# A nanobody against a ubiquitin-like domain from Micrarchaeota

A proline sits just ahead of the two glycines that end the target chain, offering a rigid, nonpolar ring beside a flexible tail. The target is a ubiquitin-like domain-containing protein from unclassified Candidatus Micrarchaeota, and the sequence may cover only one domain. The binder is a 120-residue nanobody.

Target sequence: MSEFNIKVTQTTSGKEIILAVEGDYSVSSVLEVLAENLHLKDRFVLATKENKILNPDMTLEEAEIKENQELLLIPDPTGG

Starting nanobody: QVQLQESGGGLVQPGGSLRLSCAASGSISSFDIMGWYRQDPGKGRELVALIYKSGTPEYAGSVKGRFTISRDNAKNTVYLEMSSLKPEDTAVYYCNAMKYPSETYFDDFWGQGTQVTVSS

This is the structural model for those sequences.
């Protein structure tokens, strides 16, 4: 597994982050890295630009996330 | 198809108050999250306040204590009561509504914006 880049846009701020990842990373692990980098206080989920929410228990490879994929970081509806 | 219509924007002096309204139209089920965002010219859009289906609000630090978001589910309307307004609050304010029909998909809806200008 080689490292590749993805672009994540935080919809609540418009901030974009380019993150280096590997296919065997879980979606939940990517969320933890994003929470640290963006100093998130609330719960978020990852989604595709086609409005599909990624299952946090899957790996990026299982979720079919590819090099230079654009993802959205959106609020978790169970928040608050 | 849900459509969102903002109203209540305008020109106000520093220290003044405004109430923004966002009415949803069309055939709708419950929204999971509704909120207000604002955008200055040449800058990115940023969160002002969210309100969850439970009625729990969340606020940006810059508006906490001055703004109040509320939700009238019977009217599918969200309000933003703004007080102690500052010139820095000048922006176009956008209403947002989000639905999560399943754990695997979401929909979001945006209004066209209402201008708030805080100036002497």
């Amino acid at each position: 597994m080689s490292e590749f880049n993805i672009k994540v846009t935080q919809t609540t701020s418009g901030k974009e982050i380019i993150l280096a990842v590997e296919g065997d990373y879980s979606v939940s692990s990517v969320l933890e890295v994003l929470a640290e980098n963006l100093h998130l206080k609330d719960r978020f989920v990852l989604a595709t630009k086609e409005n599909k929410i990624l299952n946090p228990d899957m790996t990026l490879e299982e979720a079919e996330i590819k090099e230079n994929q654009e993802l959205l970081l959106i609020p978790d509806p169970t928040g608050g | 198809q849900v459509q969102l219509q903002e109203s209540g924007g305008g020109l106000v002096q520093p220290g003044g108050s405004l109430r923004l309204s966002c009415a949803a139209s069309g055939s709708i089920s419950s929204f999971d999250i509704m909120g207000w965002y604002r955008q200055d010219p040449g800058k990115g859009r940023e969160l002002v306040a969210l309100i969850y289906k439970s009625g729990t609000p969340e606020y940006a630090g810059s508006v906490k204590g001055r703004f109040t978001i509320s939700r009238d589910n019977a009217k599918n309307t969200v309000y933003l009561e703004m007080s102690s307004l500052k010139p820095e609050d000048t922006a176009v304010y956008y209403c947002n509504a989000m639905k999560y029909p399943s754990e695997t998909y979401f929909d979001d809806f945006w209004g066209q914006g209402t201008q708030v200008t805080v100036s002497s």

Numbering is sequential along each chain and follows no antibody scheme. Every structure and outcome here is a computed prediction, untested at the bench.

That proline is the target's Pro77. At the start, the binder's CDR1 and CDR2 lie against it, CDR3 covers the target's Ile53 and Ile74, and the framework meets the target's Thr12. All edits are in the binder, and each candidate is made from and compared with the best design so far, called the parent.

## CDR3 at the target's Asn51 to Ile53

What happens to binding when the binder carries p.Phe106Leu? It probably deteriorates sharply. In the parent, this CDR3 ring rests against the target's Ala47, Asn51, Ile53 and Ile74, while its backbone hydrogen-bonds to Asn51. The candidate has no reliable placement on the target. Leucine is also hydrophobic, so the patch seems to need more than that, perhaps a broad, flat ring.

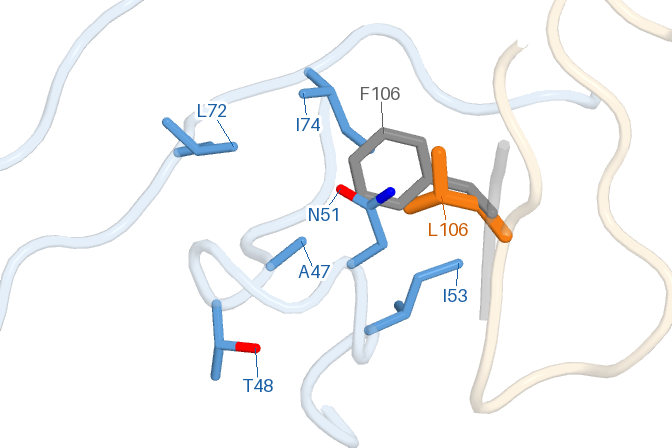
The p.Phe106Leu edit near the target's Ala47, Asn51, Ile53 and Ile74, with the old side chain gray, the new one orange and target residues blue. Here and below, any dashes link polar atoms that lie close in one sampled model; some don't hold up in repeat predictions, and the text doesn't count them.

Is p.Tyr105Leu with p.Phe106Met harmful or helpful? Very harmful, the prediction suggests. The parent's Tyr105 lies against the target's Lys52, so two neighboring CDR3 rings go at once, and the complex cannot be modelled with confidence. Flexible methionine may be a poor substitute for phenylalanine, but either edit could contribute.

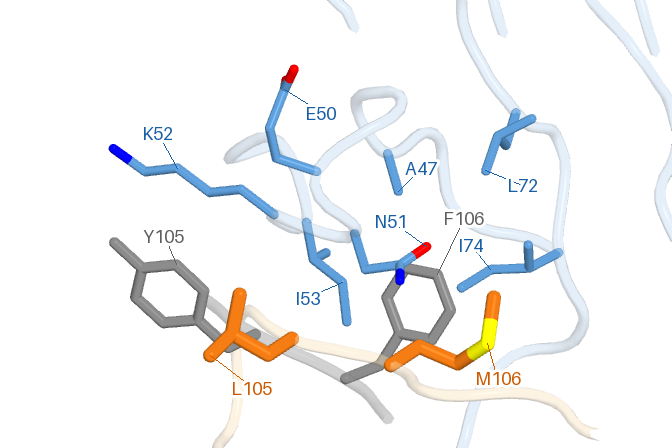
The p.Tyr105Leu and p.Phe106Met edits beside the target's Asn51, Lys52, Ile53 and Ile74.

Would ordering p.Tyr52His with p.Phe106Ala give me a better binder? No, a much worse one is predicted. In CDR2, the parent's Tyr52 covers the target's Pro77, Gly79 and Gly80. Histidine is smaller and more polar, while alanine strips position 106 to a methyl group. No dependable arrangement emerges, plausibly because two separate patches lose cover.

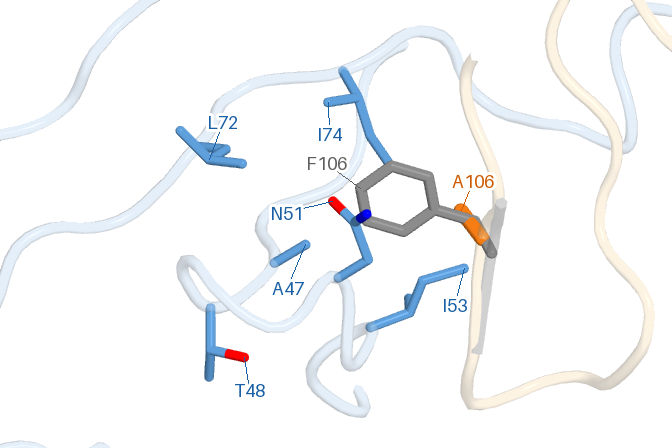
The p.Phe106Ala edit with the target's Ala47, Asn51, Ile53 and Ile74.

How does binding respond to p.Ile33Leu, p.Thr104Asn and p.Tyr105Ser together? It probably deteriorates. The parent's Ile33, in CDR1, touches the target's Pro75 and Pro77, and its Thr104 makes a backbone hydrogen bond with the target's Ile53. Serine at 105 also removes the ring beside the target's Lys52. The candidate's position is uncertain, and the loss cannot be assigned to one edit. The starting design remains the parent.

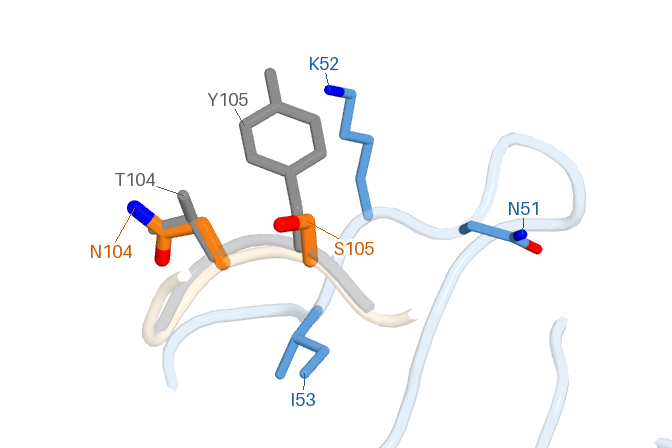
The p.Thr104Asn and p.Tyr105Ser edits alongside the target's Asn51, Lys52 and Ile53.

## CDR2 at the target's tail

Does p.Tyr52Leu with p.Tyr105Glu harm or help? It harms, according to the prediction. Leucine replaces the ring over the target's tail. Glutamate could in principle pair with the target's Lys52, but the modelled complex is too uncertain to show whether it does.

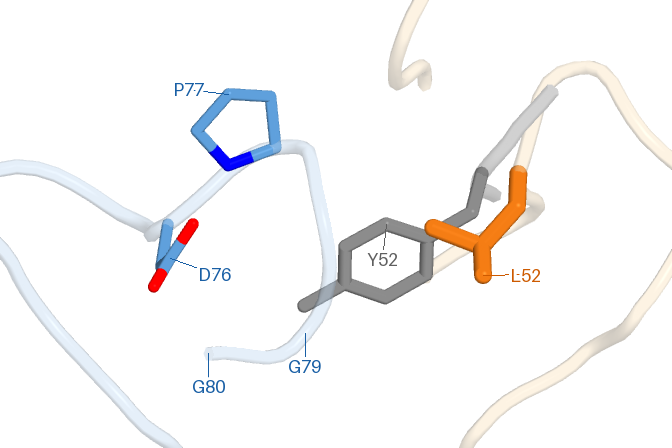
The p.Tyr52Leu edit near the target's Pro77, Gly79 and Gly80.

Would p.Tyr52Leu with p.Tyr105Gln be a better binder to order? No, it is expected to be worse. Leu52 keeps no consistent contact, and Gln105 only grazes the target's Asn51 and Ile53, where tyrosine lay against Lys52.

Elsewhere, the binder's Ile33 leaves the target's Pro77, its Thr56 leaves Gly80, and its Leu47 loses a backbone hydrogen bond to Thr12. Framework Arg45 gains hydrogen bonds to the target's backbone from Thr11 to Ser13. The binder appears to shift, and the new bonds do not seem to repay the losses.

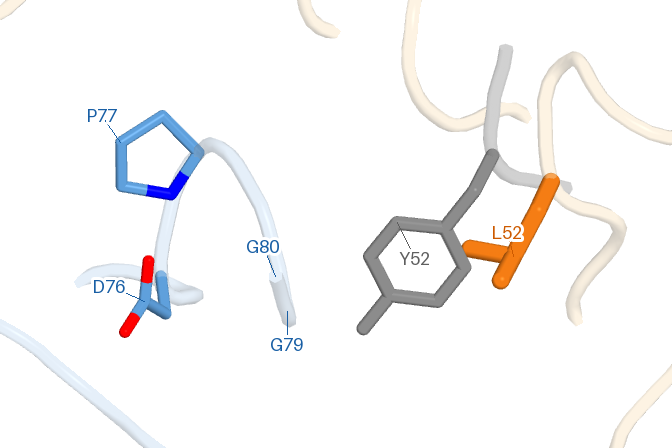
The p.Tyr52Leu edit with the target's tail residues Asp76, Pro77, Gly79 and Gly80.

What becomes of binding with p.Tyr52Ser alone? It probably deteriorates a great deal. Serine keeps a hydroxyl but gives up the ring over the target's Pro77, Gly79 and Gly80, and no trustworthy placement remains. Proline and exposed glycine backbone both stack well against aromatic faces, which suggests that the ring is what counts. The parent is unchanged.

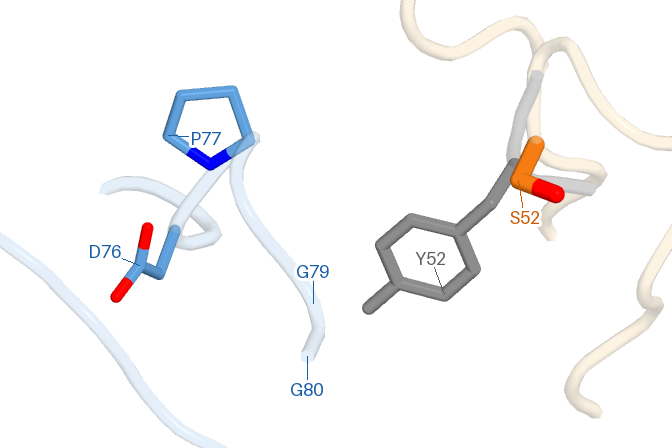
The p.Tyr52Ser edit beside the target's Pro77, Gly79 and Gly80.

## Around the target's Ile74 and Asp42

Is p.Tyr100Phe with p.Thr104Asn harmful or helpful? Helpful, by the prediction, and this candidate becomes the parent. In CDR3, Phe100 keeps tyrosine's contacts with the target's Ile53, Ile74 and Pro77 but loses its hydrogen bond to the Pro75 backbone. Asn104 preserves the backbone bond to the target's Ile53, and the binder's Leu50 now reaches Pro75. This nonpolar surface may suit a ring without a hydroxyl, although neither edit can be credited alone.

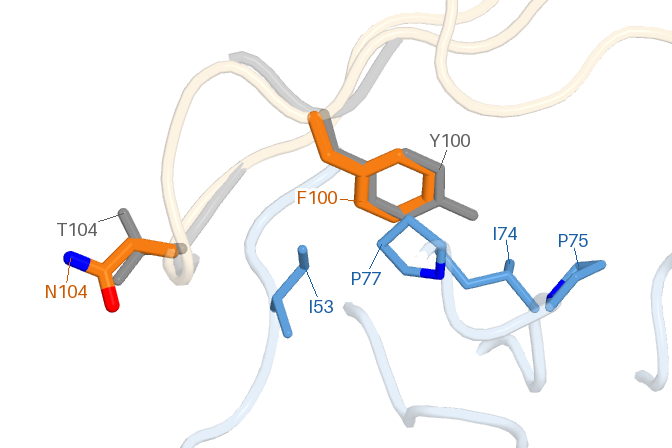
The p.Tyr100Phe and p.Thr104Asn edits with the target's Ile53, Ile74, Pro75 and Pro77.

Would ordering p.Tyr52Leu, p.Phe100Ile and p.Glu103Trp together improve on what I have? No, the predicted binder is far worse. Two rings go, one now covering the target's Gly79 and Gly80, the other spanning its Ile53, Ile74 and Pro77. Tryptophan arrives at a CDR3 position that only brushes the target's Ile53. The candidate cannot be placed reliably, and added bulk at the rim apparently does not make up for the missing rings.

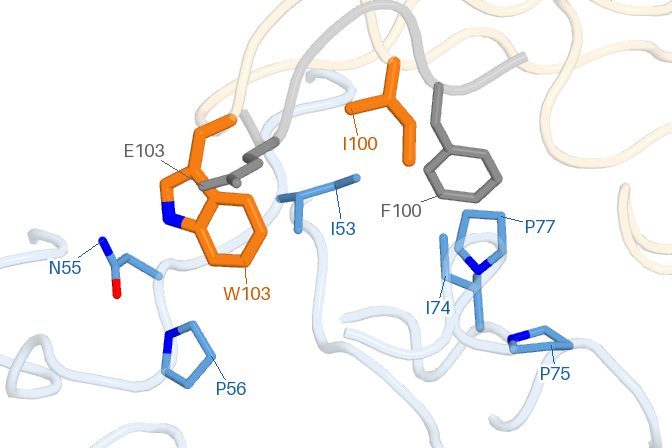
The p.Phe100Ile and p.Glu103Trp edits near the target's Ile53, Ile74 and Pro77.

What happens to binding with p.Tyr52Phe, p.Glu58Lys and p.Ser102Asn? It probably improves, and all three edits pass into the new parent. In CDR2, Glu58 sat close to the target's Asp42, negative against negative, whereas Lys58 lies against it and forms a salt bridge. Phe52 covers the target's Gly79 and Gly80 and regains Pro77. In CDR3, Asn102 only skims the target's Ile53, as serine did. Turning repulsion into attraction is an appealing explanation, but the charge reversal is not tested alone.

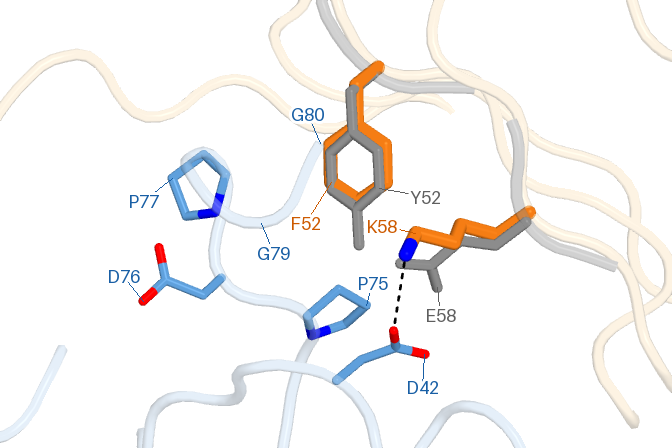
The p.Tyr52Phe and p.Glu58Lys edits with the target's Asp42, Pro77, Gly79 and Gly80.

Are p.Phe100Trp, p.Tyr105Glu and p.Phe106Tyr together harmful or helpful? Strongly harmful, the prediction indicates. Trp100 keeps the target's Ile53 and Pro77 but loses Ile74. Glu105 forms a salt bridge with the target's Lys52, and Tyr106 retains phenylalanine's contacts while adding a hydrogen bond to Asn51. Extra polar bonds are no guarantee of a better design, and the larger ring at 100 may fit poorly.

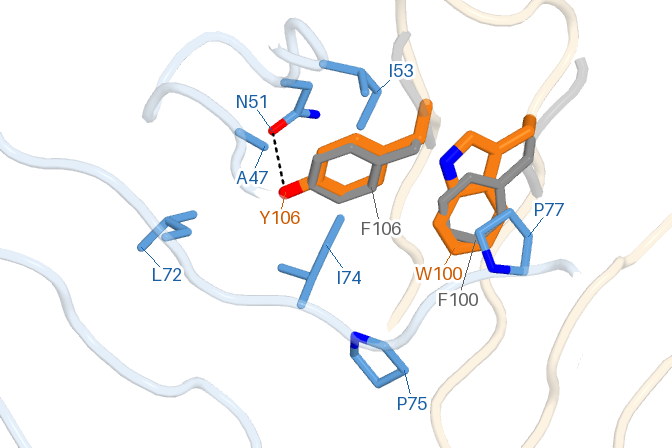
The p.Phe100Trp and p.Phe106Tyr edits among the target's Ala47, Asn51, Ile53, Ile74 and Pro77.

Would I get a better binder by ordering p.Asn102Val with p.Phe106Thr? No, a far worse one is expected. The parent's Asn102 hardly meets the target, whereas Phe106 fills the patch around the target's Ala47 and Ile74. The candidate's placement is unreliable. Small, polar threonine is the likelier cause, given the result with leucine alone at 106.

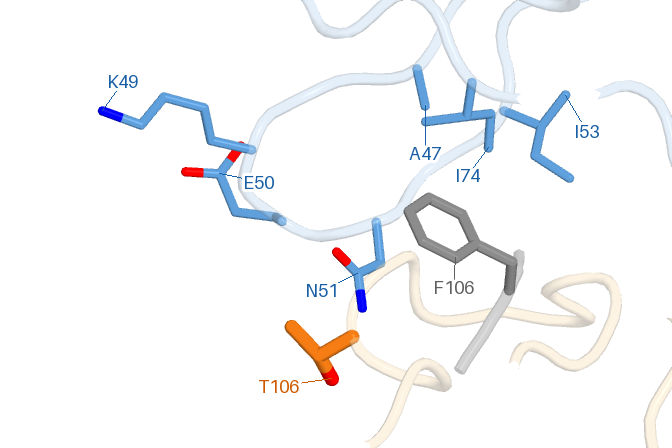
The p.Phe106Thr edit, overlaid on the parent's pose, with the target's Ala47, Asn51, Ile53 and Ile74.

What does p.Phe100Trp do to binding by itself? Binding probably deteriorates severely. Tryptophan here touches the same target residues as phenylalanine, Ile53, Ile74 and Pro77, so the contacts do not explain the drop. Its larger ring system may strain the fit. This edit could also account for the earlier loss with Glu105 and Tyr106.

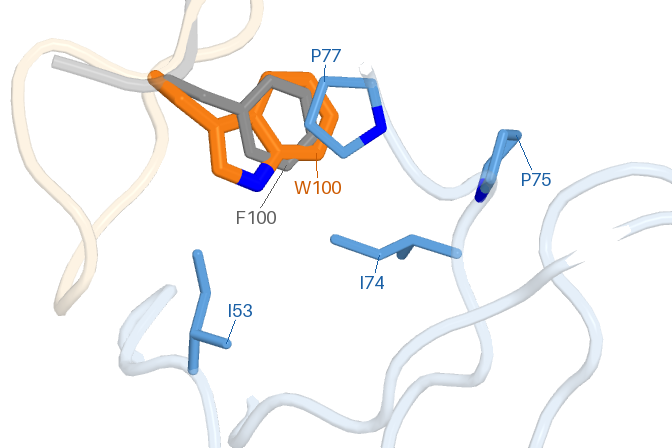
The p.Phe100Trp edit against the target's Ile53, Ile74, Pro75 and Pro77.

Is p.Phe100Val harmful or helpful? Harmful in the prediction, though less so than tryptophan. Valine still meets the target's Ile53 and Pro77 but no longer reaches Ile74, while the binder's Tyr105 gains contact with the target's Asn51. Valine seems too short and tryptophan too large, and the parent keeps Phe100.

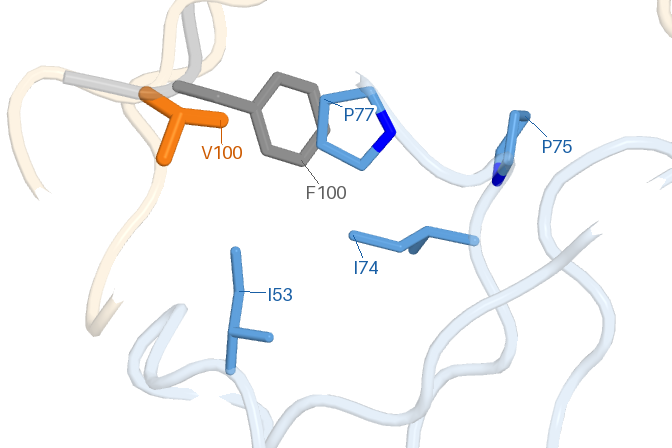
The p.Phe100Val edit against the target's Ile53, Ile74, Pro75 and Pro77.

## The flanks of the CDR3 contact

Would ordering p.Lys99Tyr give me a better binder? Yes, a better one is predicted, and it becomes the parent. Neither lysine nor tyrosine at this CDR3 position holds a steady contact with the target. Elsewhere, the binder's Ser54 gains a hydrogen bond to the target's Gly80 backbone, and its Met98 regains contact with Pro75. The effect looks indirect, perhaps through the shape of the loop.

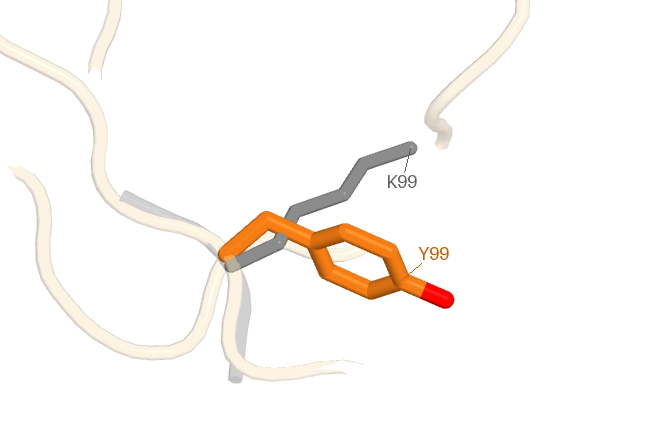
The p.Lys99Tyr edit, with no target residue near enough to be drawn.

What happens to binding when the binder carries p.Tyr105Glu alone? It probably stays level. Glutamate trades the ring's contact with the target's Lys52 for a salt bridge, and the binder's Ser54 loses its bond to the target's Gly80. The ion pair may simply offset what is lost. The parent keeps Tyr105.

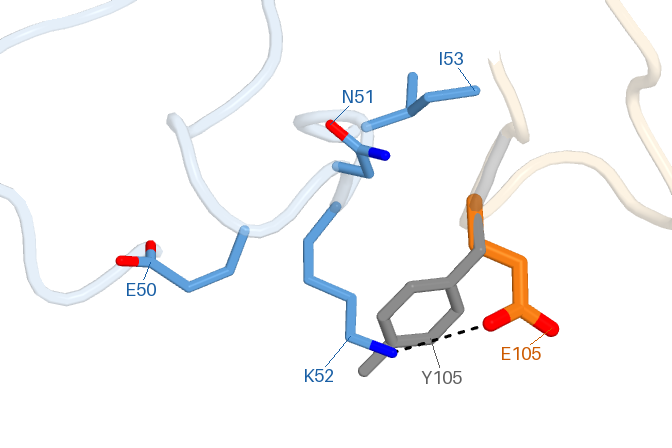
The p.Tyr105Glu edit beside the target's Asn51, Lys52 and Ile53.

## The whole interface

The best design carries p.Tyr52Phe, p.Glu58Lys, p.Lys99Tyr, p.Tyr100Phe, p.Ser102Asn and p.Thr104Asn. It is predicted to bind far better than the starting nanobody, and its interface is modelled with confidence.

Final nanobody: QVQLQESGGGLVQPGGSLRLSCAASGSISSFDIMGWYRQDPGKGRELVALIFKSGTPKYAGSVKGRFTISRDNAKNTVYLEMSSLKPEDTAVYYCNAMYFPNENYFDDFWGQGTQVTVSS

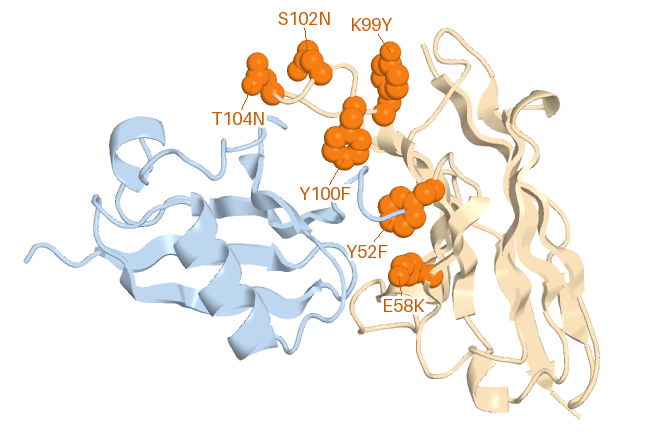
The whole final complex, with the target pale blue, the binder pale orange and side chains that differ from the start as orange spheres.

The predictions favor three phenylalanines in the binder: Phe106 against the target's Ala47, Asn51, Ile53 and Ile74, Phe100 across its Ile53, Ile74 and Pro77, and Phe52 over its tail. Tyrosine also serves at 52 and 100, while its effect at 106 remains unresolved. Backbone hydrogen bonds from binder positions 104 and 106 to the target's Ile53 and Asn51, and from 47 to Thr12, accompany this packing.

The predictions also favor lysine at binder position 58 facing the target's Asp42, though only as part of a combined change, and tyrosine at 99, away from the target. Position 105 accepts tyrosine or glutamate beside the target's Lys52. They argue against non-aromatic side chains at 52, 100 and 106, against tryptophan at 100, and against assuming that an added hydrogen bond or salt bridge makes a better design.